Student: The target is a MOSC domain-containing protein from Alphaproteobacteria.

Target sequence: MSSKAMGQETLDLGETMLPDRSAPPERKRALRLTGSATALYRTSGSGFETSQVPALELGFDGLAGDRHGGLTRRAGGREPWYKRGTEIRNERQVSLLSAEELGETAEILGIDEIRPEWVGANLLIAGIARLTFLPPRTLLMFEGGVTLKIDGDNAPCRAAGHAVARHYAGRADIPFAYVRAAKHRRGLVGWVEKPGRIEAGEAFEARVPEQWIYGS

Starting minibinder sequence: GKEFTIDFGVDLESMSEDEIFDRAELYIKNNPEEFKLSPDVEDINFTILSVDPDEKTVEIFITNDNFQQ

Modelled complex:
Amino acid sequence: MSSKAMGQETLDLGETMLPDRSAPPERKRALRLTGSATALYRTSGSGFETSQVPALELGFDGLAGDRHGGLTRRAGGREPWYKRGTEIRNERQVSLLSAEELGETAEILGIDEIRPEWVGANLLIAGIARLTFLPPRTLLMFEGGVTLKIDGDNAPCRAAGHAVARHYAGRADIPFAYVRAAKHRRGLVGWVEKPGRIEAGEAFEARVPEQWIYGS
Amino acid sequence: GKEFTIDFGVDLESMSEDEIFDRAELYIKNNPEEFKLSPDVEDINFTILSVDPDEKTVEIFITNDNFQQ
């Protein structure tokens, strides 16, 4: 039994449910899902776009030569609790997009497609519904032995909207509309837990952890 | 006073006004030189002028007396 004495815990839940100290928070069971990396991409140089490749070679520091590679990264506005430039663990080594979610975003925008390389993807994932909602600490265990660990969702930005708009003449609305259309559909960032090589088309098992929803 | 823009790089639409204010205050406190403030500033006097959810930025206006330069 894990409980706290009534009145010794103060908890601010925003809009104001005080917790029932006799019950644990909401629980979601662990899940095992199957998916595949149908296409793989990496930078072709110093530019913003990625290009399709047949395989990715991944070390503990991510993709060699990639601008998001490294065991560490420098804090910025995402981490306001640190001074900018503070060296921290790099949990954003790779970006993953959902084929299903890209299709949904394109449909909402009224365009034919959004190609992963336009928005800087490394892996195109198929077979996982609502990929962007996979929780932190989800493992993607590839058949070839690589494990990627999910850090979290990759929030859409106007820069990505401009990247899409460049391919659709007469659609000056897209950079603004993209941020709304891609909300919760922009995929994930993650890091290499177990190094190796991923081949295009390779299948994986996603291991979604048990979650206890703190503050529920 | 002076105007500044903070690029947080995260989804701001899901945040309350208080959360956005707290993030800005924390960022300024940890990076006073970016705002022309003394590193020993104790009180940060600022207001939120706008939130741009598309750019993930917040525009602020700082009224502190102890600006450097």

Tutor: All the structures and outcomes we discuss are computed predictions about the interface, not measurements.

Student: What does D54->Q, in a binder loop, do?

Tutor: It is predicted to be very harmful. D54 lies against the target's F176 and forms a salt bridge with its R158. Losing that charge pair may be the cause, but the mutant cannot be placed reliably on the target. The starting design remains our reference, the best so far.

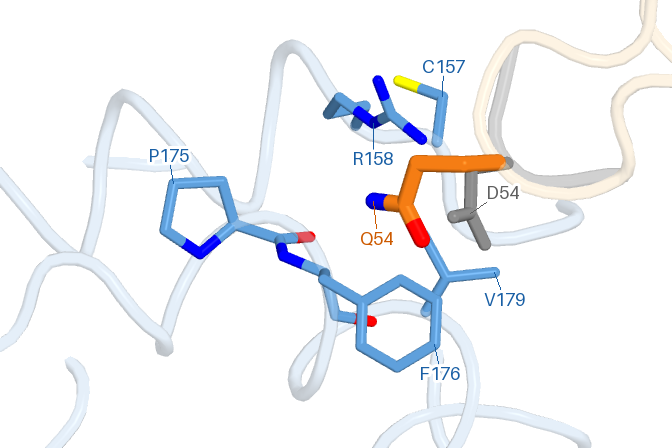
D54->Q laid onto the earlier pose, with the old side chain gray, the new one orange, and target residues including R158 and F176 blue. The close-ups each come from a single predicted structure, whose polar contacts are dashed; the text follows the consensus of the predictions, so the two can differ.

Student: And the loop pair S14->E/D54->Q?

Tutor: That mutant is more likely to bind, by the model, and becomes the reference. S14 has no steady partner, whereas E14 forms a salt bridge with target K183. Q54 rests on target R158, F176 and V179 and hydrogen-bonds to the F176 backbone. Since D54->Q alone fares badly, E14 may supply an anchor that lets the glutamine settle.

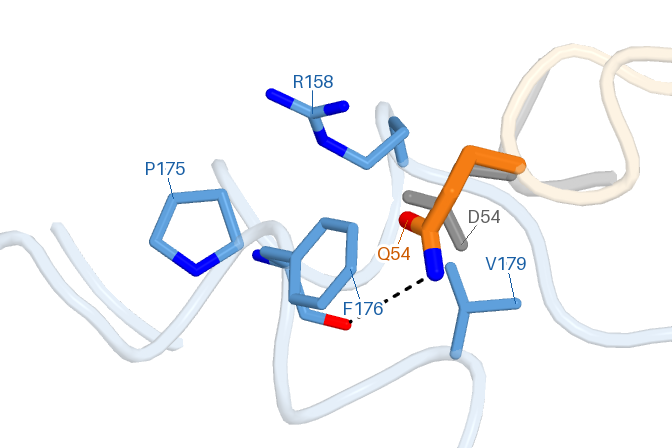
D54->Q beside target R158, F176 and V179.

Student: What about Q54->E?

Tutor: It is expected to hurt. Glutamate still touches target F176 and V179 and pairs with R180, but loses the R158 contact and the backbone hydrogen bond. Glutamine's amide can donate a hydrogen bond where a carboxylate cannot, which may explain the difference.

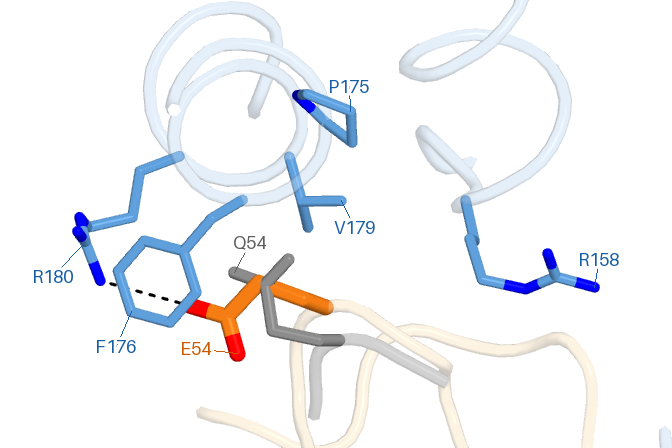
Q54->E with target R158, F176, V179 and R180.

Student: How does F8->V/R23->D fare, in a loop and the first helix?

Tutor: It is predicted to destabilize the complex greatly, leaving no dependable arrangement. In the reference, F8 leans on target G77 and shares a backbone hydrogen bond with R78. Binder R23 bonds to both those backbones and lies against target P80. A short acid probably cannot replace that long donor, though either substitution could be responsible.

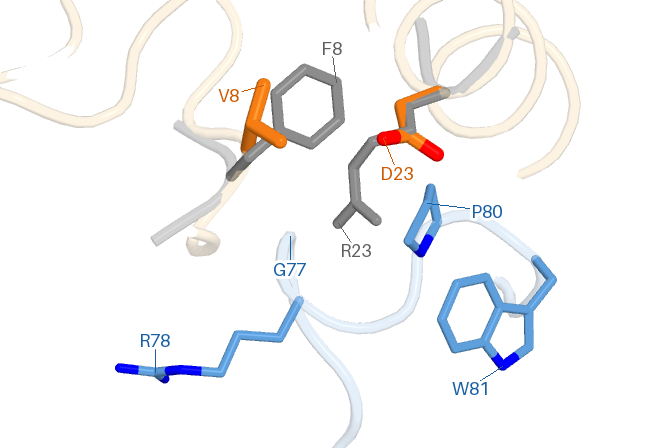
F8->V/R23->D laid onto the earlier pose, near target G77, R78 and P80.

Student: What if we make the loop substitution E34->Y?

Tutor: The mutant is far less likely to bind, by the model, and its placement is uncertain. E34 forms a salt bridge with target R84, and a bulky, neutral ring is presumably a poor replacement.

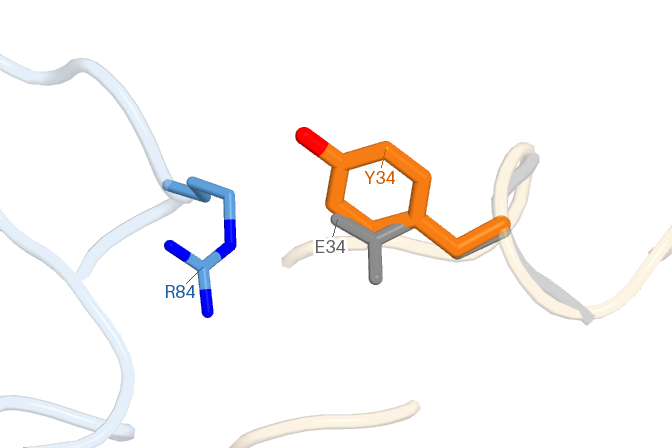
E34->Y laid onto the earlier pose, beside target R84.

Student: And F8->I by itself?

Tutor: It is predicted to be severely damaging, with no clear binding geometry. Isoleucine could in principle keep the backbone bond to target R78, so I suspect the flat ring matters, either against target G77 or in shaping the binder's loop.

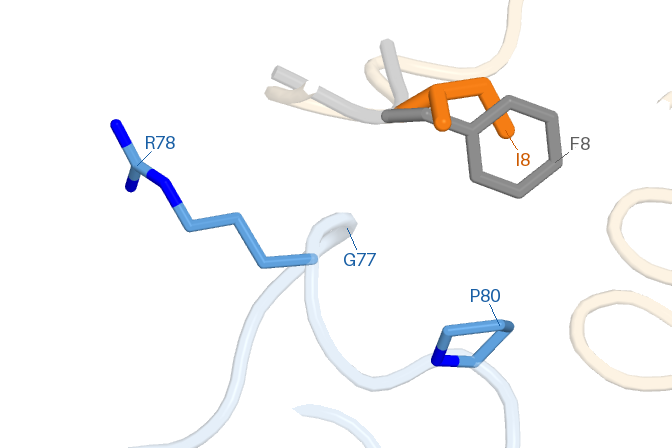
F8->I near target G77, R78 and P80.

Student: What happens with E14->I/E34->L?

Tutor: This is predicted to be harmful. I14 loses touch with target K183, while L34 still meets target R84 but cannot pair with its charge. The lost salt bridges are a plausible cause, although their effects cannot be separated.

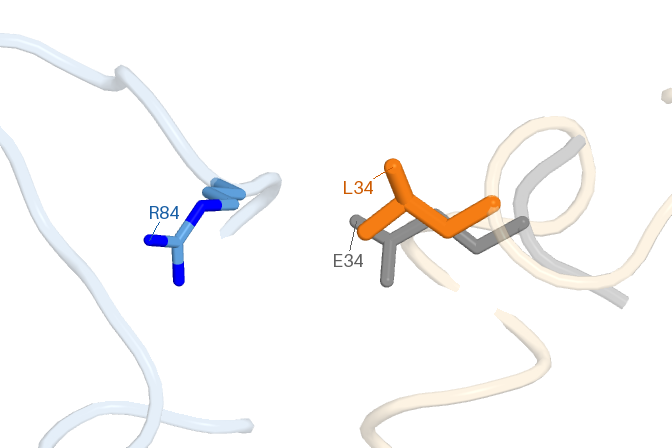
E34->L beside target R84.

Student: And E14->M/E34->L?

Tutor: It is also expected to hurt. Methionine does reach target K183, and leucine again rests on R84. Nonpolar contact with these basic side chains apparently does not make up for charge pairing.

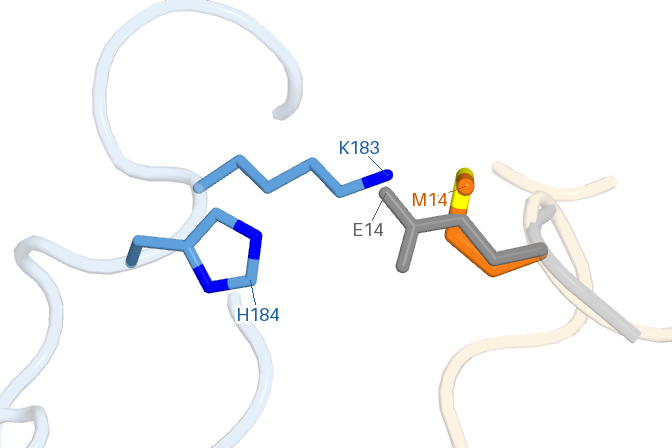
E14->M near target K183 and H184.

Student: What does D18->S, in the first helix, do?

Tutor: It is predicted to be helpful and is carried into the new reference. Neither residue touches the target consistently, so the contacts do not explain the gain.

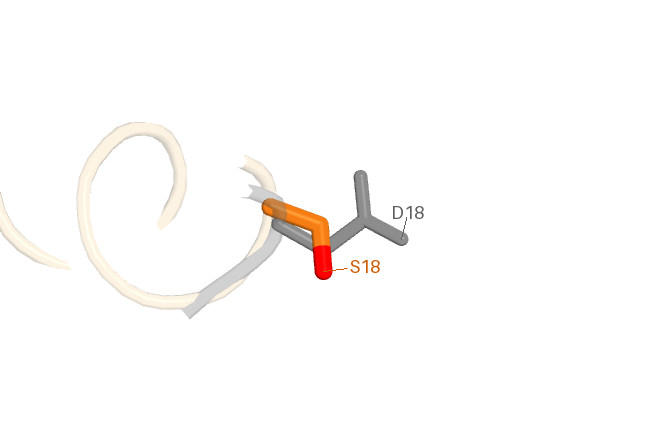
D18->S, with no target residue close enough to draw.

Student: How about Q54->N?

Tutor: It is predicted to destabilize the complex. Asparagine still touches target F176 but loses R158, V179 and the backbone hydrogen bond. It has the same amide on a chain one carbon shorter, which suggests that reach matters.

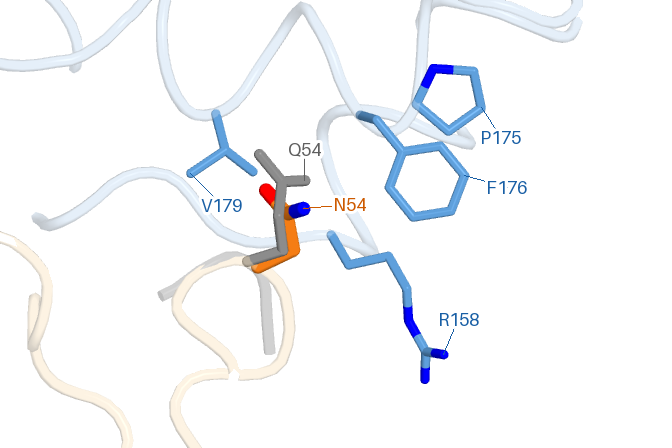
Q54->N with target R158, F176 and V179.

Student: What comes of N31->D/E34->D, in the loop after the first helix?

Tutor: The pair is predicted to be highly damaging, and no trustworthy placement emerges. In the reference, N31 lies along target K83 and hydrogen-bonds to the R84 backbone, while binder E34 pairs with that arginine's charge. Replacing the amide or shortening the acid could upset this.

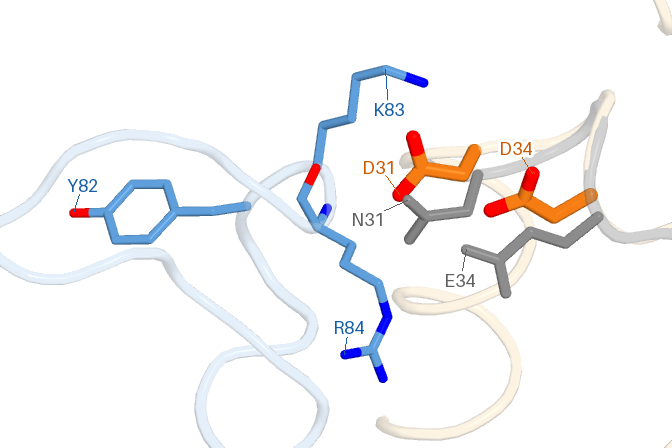
N31->D/E34->D laid onto the earlier pose, near target Y82, K83 and R84.

Student: And E34->D alone?

Tutor: It is predicted to be tolerated, with no real gain, so the reference keeps E34. The salt bridge to target R84 survives, although binder K56 loses contact with target A155. This points to N31->D as the likely problem in the previous mutant, alone or in combination.

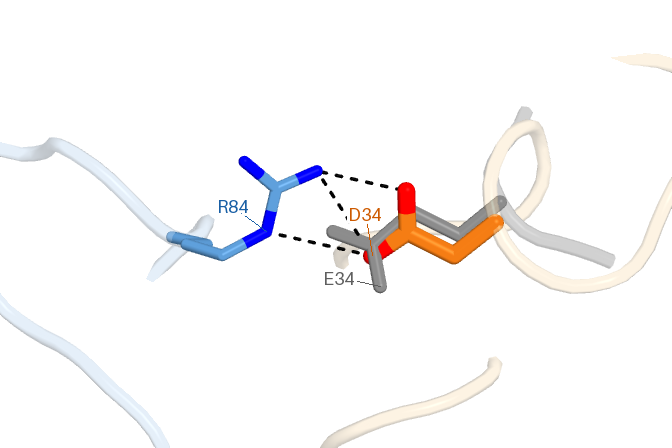
E34->D beside target R84.

Student: What about Y27->V/N45->I, in the first helix and a loop?

Tutor: It is expected to hurt badly. Valine keeps tyrosine's contact with target P80 but cannot make its hydrogen bond to R84, and binder F8 slips off target G77. Position 45 has no steady target contact either way. That makes Y27->V the likelier cause, though it is not isolated.

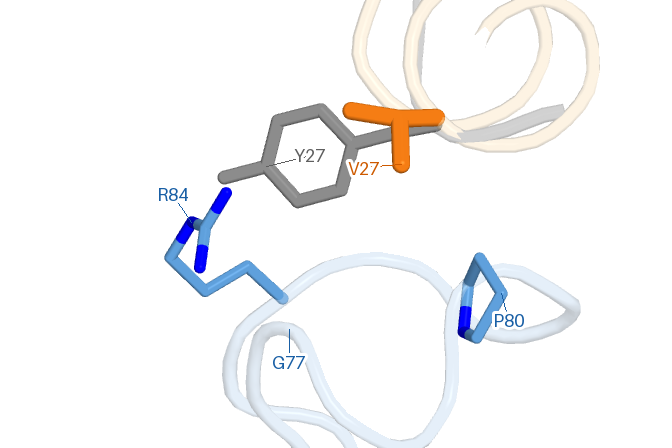
Y27->V with target G77, P80 and R84.

Student: And F46->Y, in the second strand?

Tutor: It is predicted to be harmless but no better, so the reference stands. Neither ring engages the target steadily, which fits the added hydroxyl making little difference.

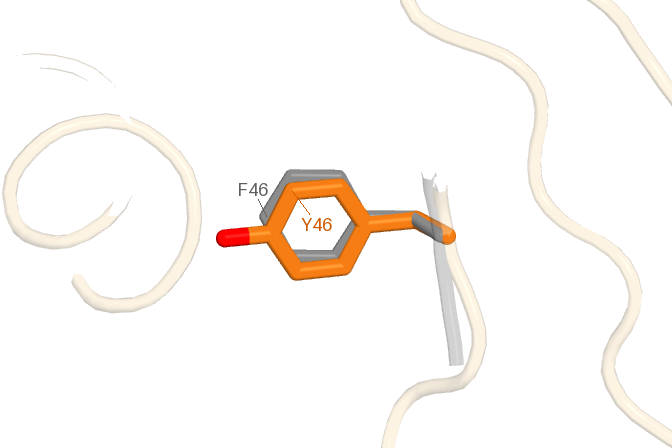
F46->Y, with no target residue near enough to show.

Student: How does N31->Y/K56->I do?

Tutor: It is much less likely to bind, by the model, and where it would sit is unclear. It removes the amide beside target K83 and R84, along with a third-strand lysine that touches target A155 and hydrogen-bonds to the P156 backbone. Either loss could be to blame.

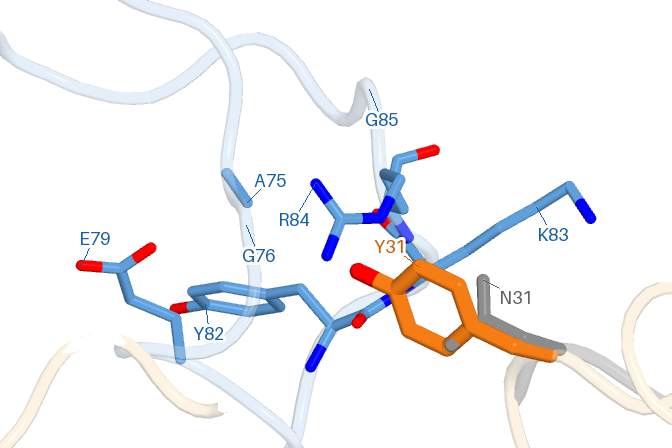
N31->Y laid onto the earlier pose, among target residues including Y82, K83 and R84.

Student: What about D22->E/P53->T, in the first helix and a loop?

Tutor: This is predicted to be advantageous and becomes the reference. Position 22 has no steady target partner before or after, and both proline and threonine only graze target V179. The contacts offer no explanation, and neither substitution can take the credit alone.

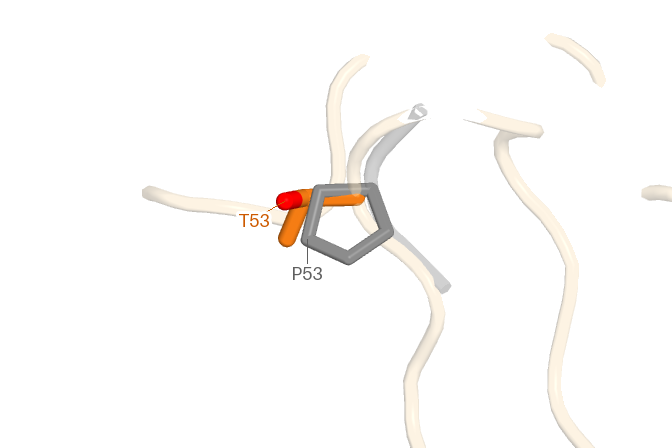
P53->T, with no target residue close enough to draw.

Student: Which design is best overall?

Tutor: That one, carrying S14->E/D18->S/D22->E/P53->T/D54->Q. Its interface is confidently predicted, and it is far more likely to bind than the start, by the model.

Final sequence: GKEFTIDFGVDLEEMSESEIFERAELYIKNNPEEFKLSPDVEDINFTILSVDTQEKTVEIFITNDNFQQ

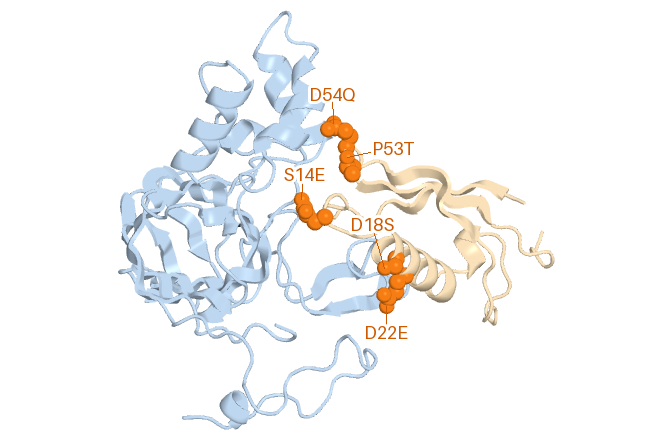
The final complex, with the target pale blue, the binder pale orange, and side chains that differ from the start as orange spheres.

Student: So what does this target want from a binder?

Tutor: The predictions favor acids facing its basic side chains: binder D11, E13 and E14 at target K183, E33 at K83, glutamate or aspartate at position 34 for R84, and E55 at R158.

Along the target loop from G77 to R84, they favor keeping the binder's aromatic F8 and its hydrogen-bonding R23, Y27 and N31, though the evidence for the latter group comes from paired substitutions. Binder V10, L26 and N30 also line that loop but are never varied. At the patch around target R158 and F176, they favor glutamine's long, neutral amide at position 54, provided E14 is present, with binder K56 reaching the target backbone nearby.

They argue against replacing the acids at 14 and 34 with hydrophobic residues, putting a branched aliphatic side chain at 8, and shortening or charging Q54.